Nanobody design against a Costars domain-containing protein

Target, the Costars domain-containing protein from Sar: MQDKINDEIEELKKDIQRLGKKNTLGKFSVPFGQLFDDEKAQQYYEALVGTLKAAKKQGVVDFQGQILLKGQHDKIEIILNQE

Starting nanobody, numbered sequentially along the chain: QVQLVETGGGLVQAGGSLRLSCAASGSTSSIKVMGWFRQAPGKEREFVATIAMSGGSTYYADSVKGRFTISRDNGKNMVYLQMHSLKPEDTAIYYCAALLNRLRATDEYWDYWGQGTQVTVSS

Folding the sequences together gives this model.
């Protein structure tokens, strides 16, 4: 449901700030693998990658590439553009 | 190709001021972010300040916040670091750097670097 995805995107902002740190541009950033493996995130998000893709389409986050696979893409940085 | 040349380094007394300049040449339209880093003898290179080429937003390391100001000229080919209230701990080689992809800023990977300019702050 769209309302659930939007609620997850708002919570994603908080989780990236909780788990991540500011990069040299002053934006909160967290590796995908760290976000995926977080215990709270595992309990909260139904499909984290789907939420991340929706957040990217809305300009809330950015990350390189179109696919996030656990293991292969653990080091891809999830950058928070809108707090 | 991008070339970066720093100028303006020198010897200054503690409490003094200095302005560093970085001239960018070559394919400068591809640059998304310009920044300053520094490396003191025996220490790792550390981030100092950044400025986004679009929008002009800035970010500073905590150790220099309130004392240093990064800025750029209208042509976007010059970036400056205005340093005030200098301390002996600011003694370092200061490097200008350019970044073509904002998504890589988190690992201190930067695409182009200048040769550096020495800043020495005496007590």
């Amino acid at each position: 449901m769209q309302d659930k995805i939007n609620d997850e995107i708002e919570e994603l902002k908080k989780d990236i700030q909780r788990l991540g740190k500011k990069n040299t541009l002053g934006k909160f950033s967290v590796p995908f693998g760290q976000l995926f493996d977080d215990e709270k995130a595992q309990q909260y998000y139904e499909a984290l990658v789907g939420t991340l893709k929706a957040a990217k389409k809305q300009g809330v986050v950015d990350f390189q590439g179109q696919i996030l696979l656990k293991g292969q893409h653990d080091k891809i940085e999830i950058i928070l553009n809108q707090e | 190709q991008v070339q970066l040349v720093e100028t303006g380094g020198g010897l200054v007394q503690a409490g003094g001021s200095l302005r560093l300049s970085c001239a960018a040449s070559g394919s400068t339209s591809s640059i998304k972010v310009m920044g300053w880093f520094r490396q003191a003898p025996g220490k790792e290179r550390e981030f100092v300040a950044t400025i986004a080429m679009s929008g002009g937003s800035t970010y500073y390391a905590d150790s220099v916040k309130g004392r240093f100001t990064i800025s750029r000229d209208n042509g976007k080919n010059m970036v400056y670091l205005q340093m005030h209230s200098l301390k002996p701990e600011d003694t370092a080689i200061y490097y200008c750097a350019a970044l073509l992809n904002r998504l890589r800023a988190t690992d201190e990977y930067w695409d182009y670097w200048g040769q550096g300019t020495q800043v020495t702050v005496s007590s």

All structures and outcomes here are computed predictions, and none has been confirmed by experiment.

Candidate 1. Here V33M is examined, and it diminishes predicted binding to the target. In the starting design, which serves as the first template, the binder's V33 in CDR1 rests against the target's L25. With methionine there, the complex cannot be modelled reliably, so the new contacts are unknown. Both side chains are nonpolar, which suggests that shape matters: compact, branched valine may fit beside the leucine where a longer, flexible chain does not.

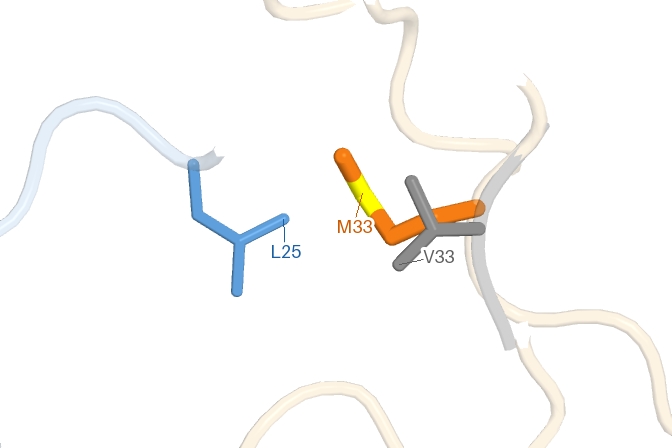
V33M beside the target's L25, with the old side chain in gray, the new one in orange and target residues in blue, as in all close-ups. Here and below, any dashes link polar atoms that lie close in one sampled model; only those that persist from model to model count as bonds in the text.

Candidate 2. When Y59G and R102S are applied, contact with the target is expected to weaken. The binder's Y59, in CDR2, lies across the target's T24, L25 and G26, while R102, in CDR3, leans on L25. Both mutations strip away side-chain surface from this small stretch of the target, and no dependable binding arrangement emerges. Lost packing is a likely cause, though it cannot be assigned to either position alone.

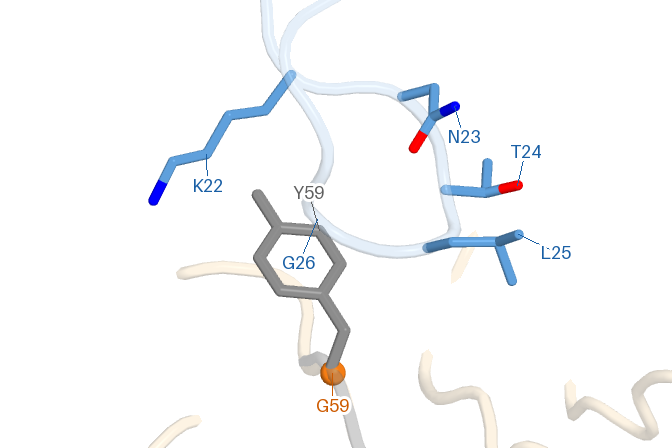
Y59G overlaid on the template's pose, next to target residues K22 to G26.

Candidate 3. Entry for R102L with W110Y; relative to the template, predicted binding improves greatly. The CDR3 residue W110 only grazes the target's T24, whereas Y110 packs against it and forms a hydrogen bond. The binder's framework residue F37 also comes into contact with T24. L102 merely brushes the target's L25 and I79, giving up the arginine's firmer contact but removing a charge from beside these nonpolar side chains. A snugger enclosure of T24 plausibly contributes, although the mutations are not tested separately. Both are carried forward in the new template.

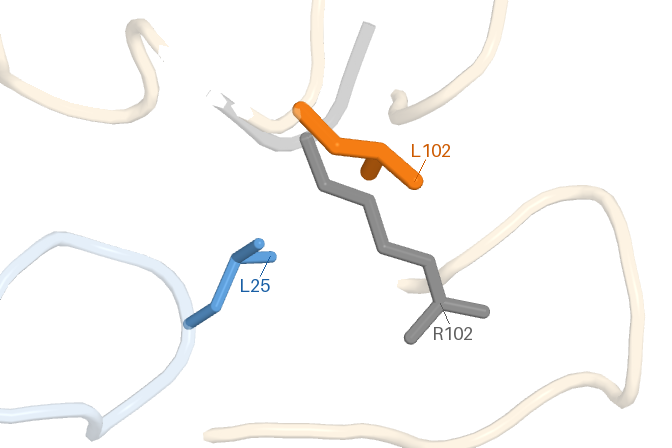
R102L next to the target's L25.

Candidate 4. D107L together with Y110S leaves the nanobody a weaker binder in the prediction. In CDR3, D107 has only a glancing contact with the target's T24, and L107 settles against K21, N23 and T24. The binder's L102 also moves onto the target's L25. However, S110 makes no lasting contact, so the tyrosine's hydrogen bond and packing disappear, and the binder's F37 leaves T24 as well. The added nonpolar contacts apparently cannot make up for those losses.

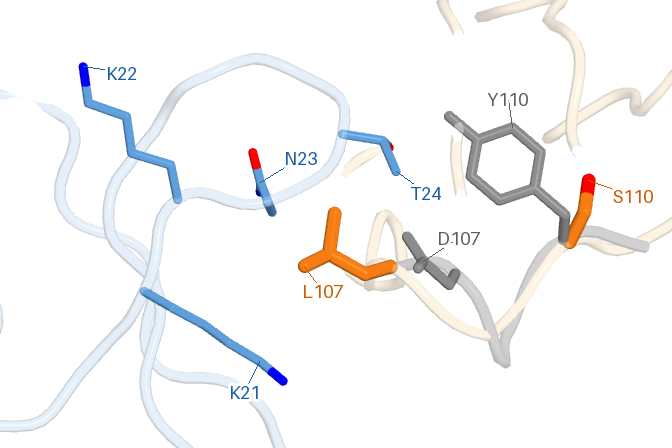
D107L and Y110S with target residues K21, K22, N23 and T24.

Candidate 5. The L102M and L103N variant is predicted to show weaker binding than the template. M102 sits more firmly on the target's L25 than the leucine does. Its CDR3 neighbor L103, however, spans the target's D62, F63, Q64 and I79, and N103 retains only F63. Asparagine is similar in size to leucine but polar, and is probably a poorer match for a patch containing phenylalanine and isoleucine. This is the more evident explanation, though the methionine may share in the effect.

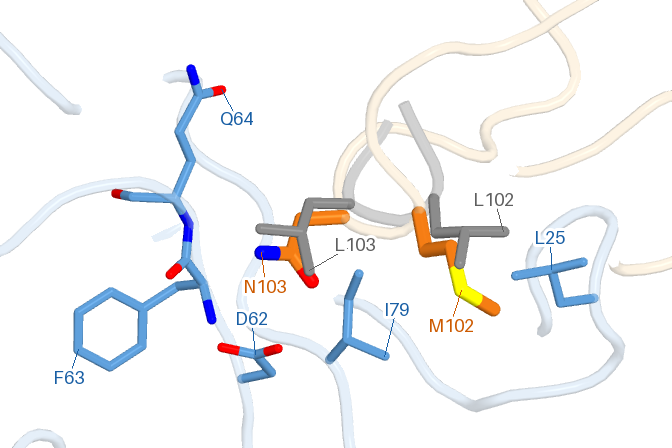
L103N and L102M with the target's L25, D62, F63, Q64 and I79.

Candidate 6. Introduced into the binder, A52R and D107E give an improved predicted affinity. In CDR2, A52 has no consistent contact, while the longer R52 just reaches the target's L25. E107 skims the target's T24 much as the aspartate does. The binder's E108 also ends up near the target's E77, a pairing of negative charges that would normally be unfavorable. These small shifts do not clearly explain the gain. The template takes on both mutations.

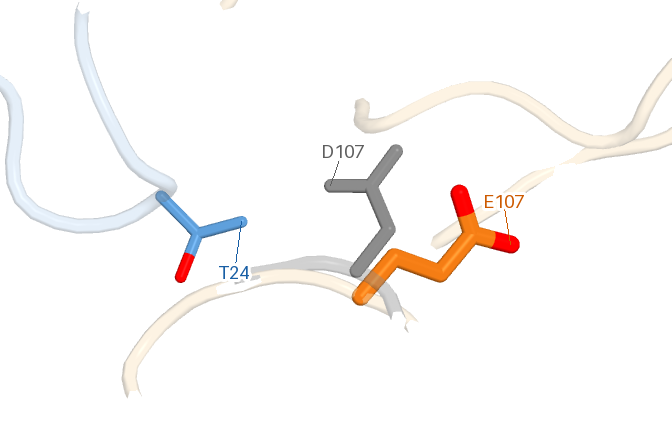
D107E near the target's T24.

Candidate 7. Here Y59A and Y110W are examined, and modelled binding is greatly diminished. Alanine removes the ring that covers the target's T24 to G26, and tryptophan lacks the hydroxyl of Y110, the likely source of its hydrogen bond to T24. The resulting complex is too uncertain to read. The starting design holds a defined pose with W110, so the loss of Y59 is a reasonable suspect, alone or in combination.

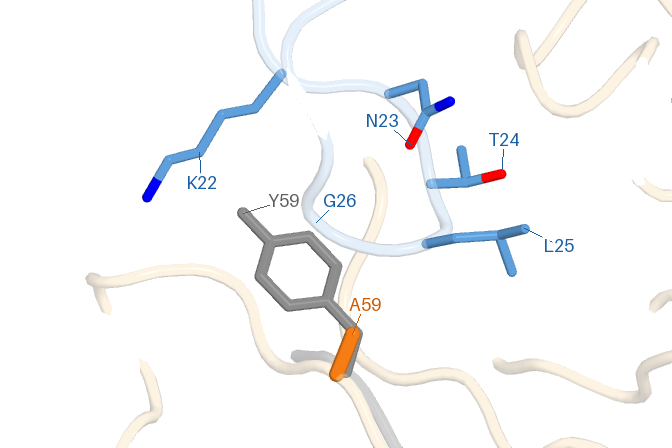
Y59A alongside target residues K22 to G26.

Candidate 8. When M34V is applied, the predicted interaction with the target remains about the same. This CDR1 position makes no sustained contact with the target as either methionine or valine. It typically points into a nanobody's core, which may explain why it tolerates a change when the adjacent V33 does not. The template keeps M34.

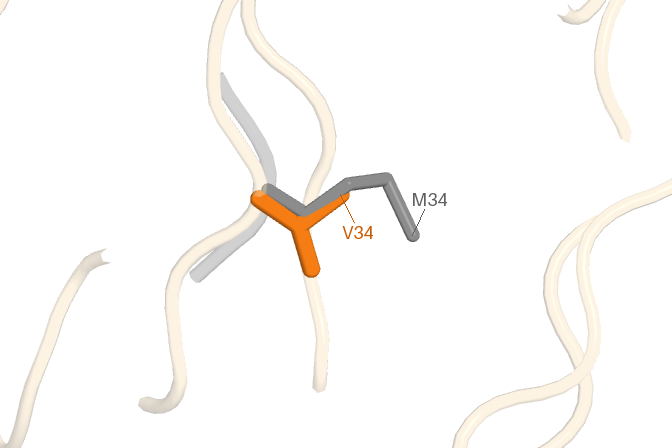
M34V, with no target residue close enough to be drawn.

Candidate 9. Entry for A105Q with Y109D; relative to the template, computed binding deteriorates. In CDR3, A105 hydrogen-bonds through its backbone to the target's T24 and rests on L25. Q105 preserves this and adds hydrogen bonds to N23 and E77, along with packing on N23 and I79. Meanwhile Y109, which lightly touches the target's K75 and E77, becomes an aspartate close to the negative E77. The binder's E108 moves away from that residue, and L103 loses the target's I79. Charge repulsion or the disturbed leucine may outweigh the new bonds; a richer set of contacts at one position does not ensure a better design.

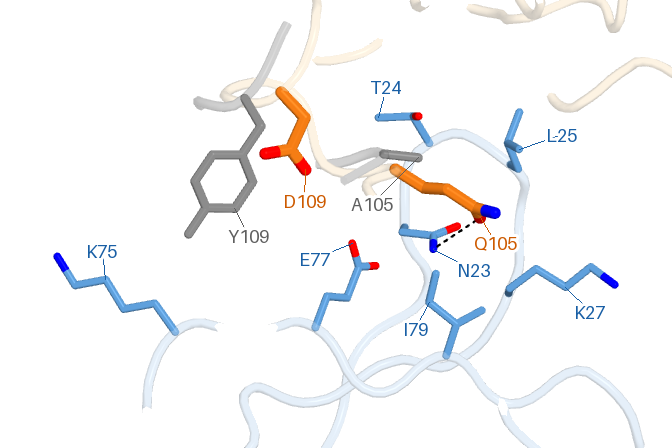
A105Q and Y109D among the target's N23, T24, L25, K27, K75, E77 and I79.

Candidate 10. V33M combined with Y59H leaves the nanobody a much weaker binder by prediction. The template's V33 and Y59 both touch the target's L25, with the tyrosine extending over T24 and G26. Histidine offers a smaller, more polar ring, and no trustworthy pose is found. Since V33M is already unfavorable by itself in the starting design, the histidine's share remains unclear.

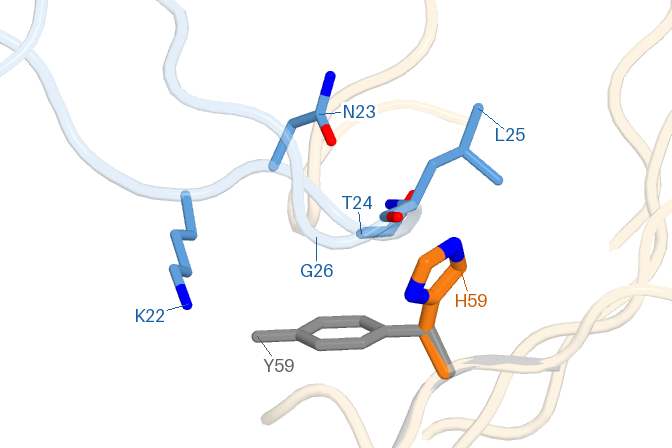
Y59H superimposed on the template's pose, beside target residues K22 to G26.

Candidate 11. The A105R and Y110R variant is expected to bind far more weakly than the template. Both original residues hydrogen-bond to the target's T24, A105 through its backbone, and the variant has no well-defined placement on the target. Glutamine keeps the backbone bonds at position 105, so a side chain larger than alanine can fit there. Long, positively charged arginines may be harder to accommodate, and the Y110 ring is lost too.

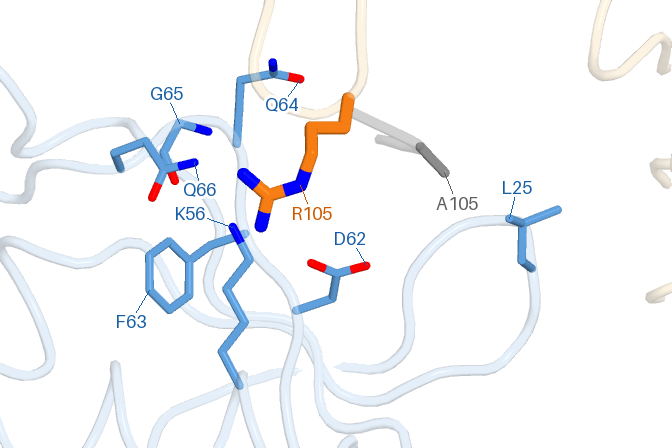
A105R placed in the template's pose, with the target's L25, K56 and D62 to Q66.

Candidate 12. Introduced into the binder, Y59I and Y110L give a severely compromised predicted affinity. Both tyrosines pack against the target's T24, and their replacements are hydrophobic but have neither a flat ring nor a hydroxyl. The model no longer settles on a credible complex. Nonpolar character alone seems insufficient at one or both positions.

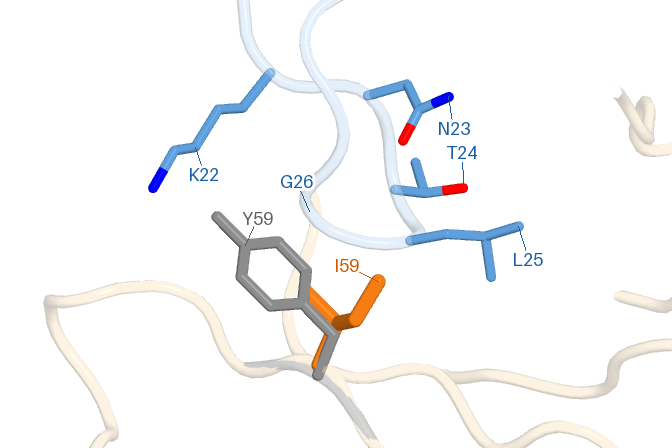
Y59I overlaid on the template's pose, near target residues K22 to G26.

Candidate 13. Here Y109G is examined, and it enhances predicted binding. The tyrosine makes only slight contact with the target's K75 and E77, and glycine makes no stable contact at all. The changes appear elsewhere in CDR3: T106 now packs against the target's E77, and E108 no longer sits near that like charge. Removing the side chain may let the loop relax into a better fit, without introducing a negative charge as D109 does. G109 joins the template.

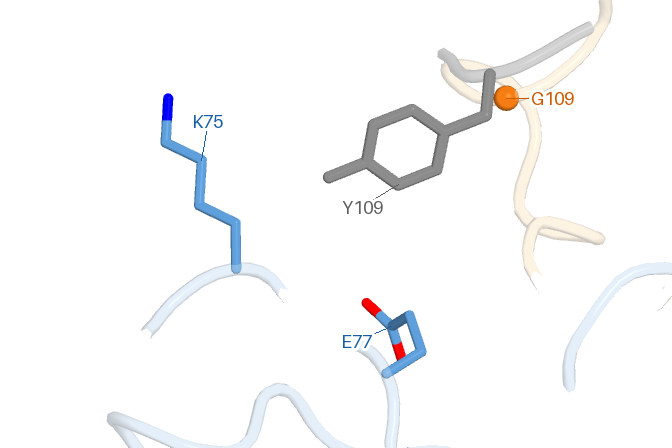
Y109G near the target's K75 and E77.

Candidate 14. When L102N is applied, contact with the target is predicted to weaken. Leucine and asparagine both just graze the target's L25 and I79, so the direct contacts say little. A polar amide may suit these nonpolar neighbors less well. The binder's R52 also comes close to the target's K27, and repulsion between these positive charges could contribute.

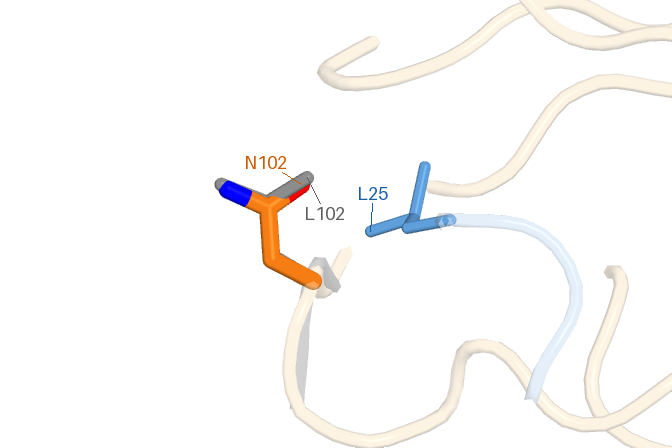
L102N beside the target's L25.

Candidate 15. Entry for T106H with Y110Q; relative to the template, predicted binding deteriorates sharply. The binder's T106 rests against the target's E77, and Y110 holds T24 by packing and a hydrogen bond. Neither replacement's contacts can be established, because the pose is unreliable. Histidine may crowd the threonine's site, while glutamine can form hydrogen bonds but cannot supply an aromatic face. Either change could be responsible.

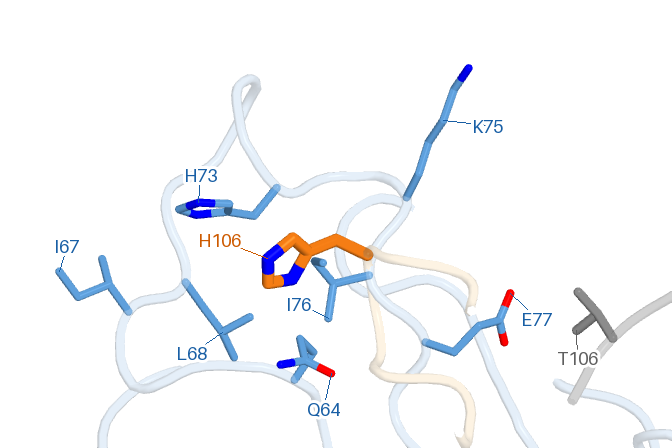
T106H superimposed on the template's pose, with the target's Q64, I67, L68, H73, K75, I76 and E77.

Candidate 16. Y59W together with N101K leaves the nanobody a far weaker binder in the model, with no convincing pose. Tryptophan keeps an aromatic ring at position 59 but may be too broad for the site over the target's T24 to G26. In CDR3, N101 hydrogen-bonds to the target's Q64, and a longer, charged lysine is unlikely to reproduce that geometry. The two effects cannot be separated.

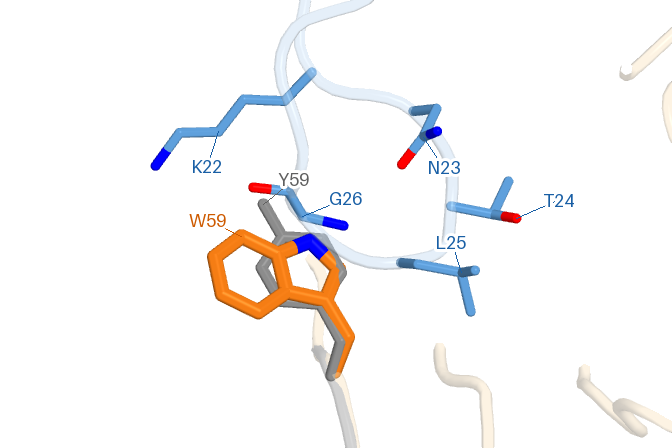
Y59W placed in the template's pose, alongside target residues K22 to G26.

Candidate 17. The T50F variant is predicted to show much weaker binding than the template. The binder's T50, in CDR2, packs against the target's T24 and hydrogen-bonds to its backbone. Phenylalanine has no hydroxyl for that bond and brings a large ring into a site already lined by other binder residues. The complex becomes poorly defined, probably through crowding, the missing bond or both. As a lone mutation, it ties the effect directly to position 50.

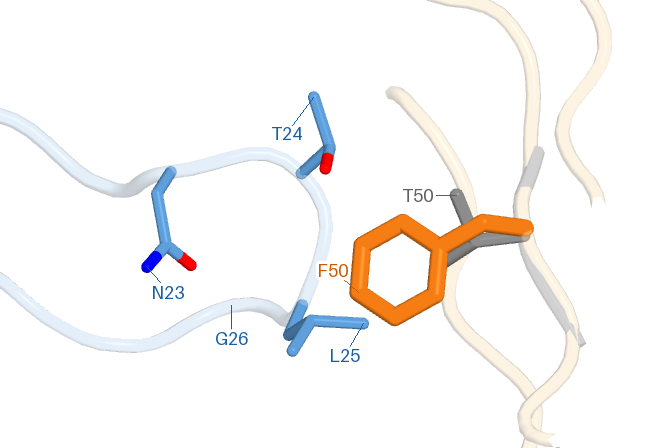
T50F overlaid on the template's pose, with the target's N23, T24, L25 and G26.

Candidate 18. Introduced into the binder, N101S and Y110I give a heavily compromised computed affinity. Serine may be too short to preserve the hydrogen bond from N101 to the target's Q64, and isoleucine cannot make the tyrosine's side-chain bond to T24. No reliable pose remains to show which matters more.

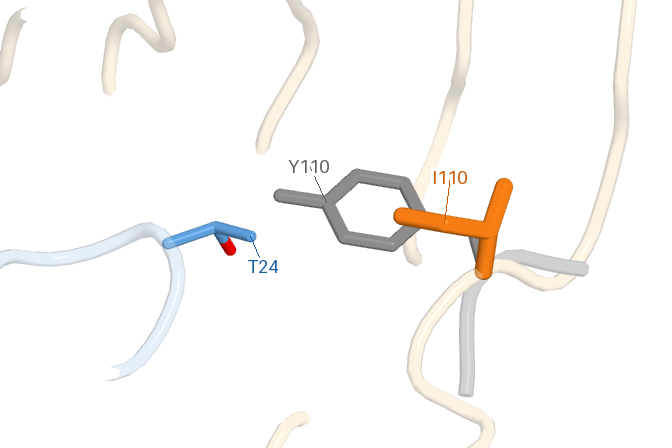
Y110I superimposed on the template's pose, next to the target's T24.

The best design overall is candidate 13, which carries A52R, R102L, D107E, Y109G and W110Y. Its interface is modelled with confidence, and it is predicted to bind far better than the starting nanobody.

Final sequence: QVQLVETGGGLVQAGGSLRLSCAASGSTSSIKVMGWFRQAPGKEREFVATIRMSGGSTYYADSVKGRFTISRDNGKNMVYLQMHSLKPEDTAIYYCAALLNLLRATEEGYDYWGQGTQVTVSS

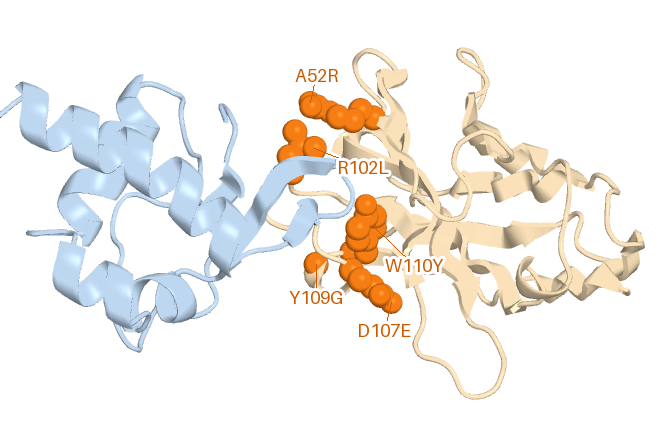
The whole final complex, with the target in pale blue, the binder in pale orange and the side chains that differ from the start as orange spheres.

The predictions favor a binder that closely surrounds the target's T24 and L25 loop. Around T24, they favor aromatic packing from F37, F47, Y59 and Y110, with hydrogen bonds from the small T50, from Y110 and from the backbone of A105. L25 is met by the compact V33 and A105, along with Y59 and R52, and leucine is preferred over asparagine at the nearby position 102. On the adjoining patch, nonpolar L103 covers the target's D62 to Q64 and I79, the amide of N101 pairs with Q64, and T106 rests on E77, apparently helped by glycine at 109.

The predictions disfavor methionine at 33 and a bulky ring at 50. Every candidate that replaces Y59, Y110 or N101 also fares worse, though always alongside a second mutation. Polar replacements for the CDR3 leucines, and like charges near the target's E77 or K27, appear best avoided on more tentative evidence.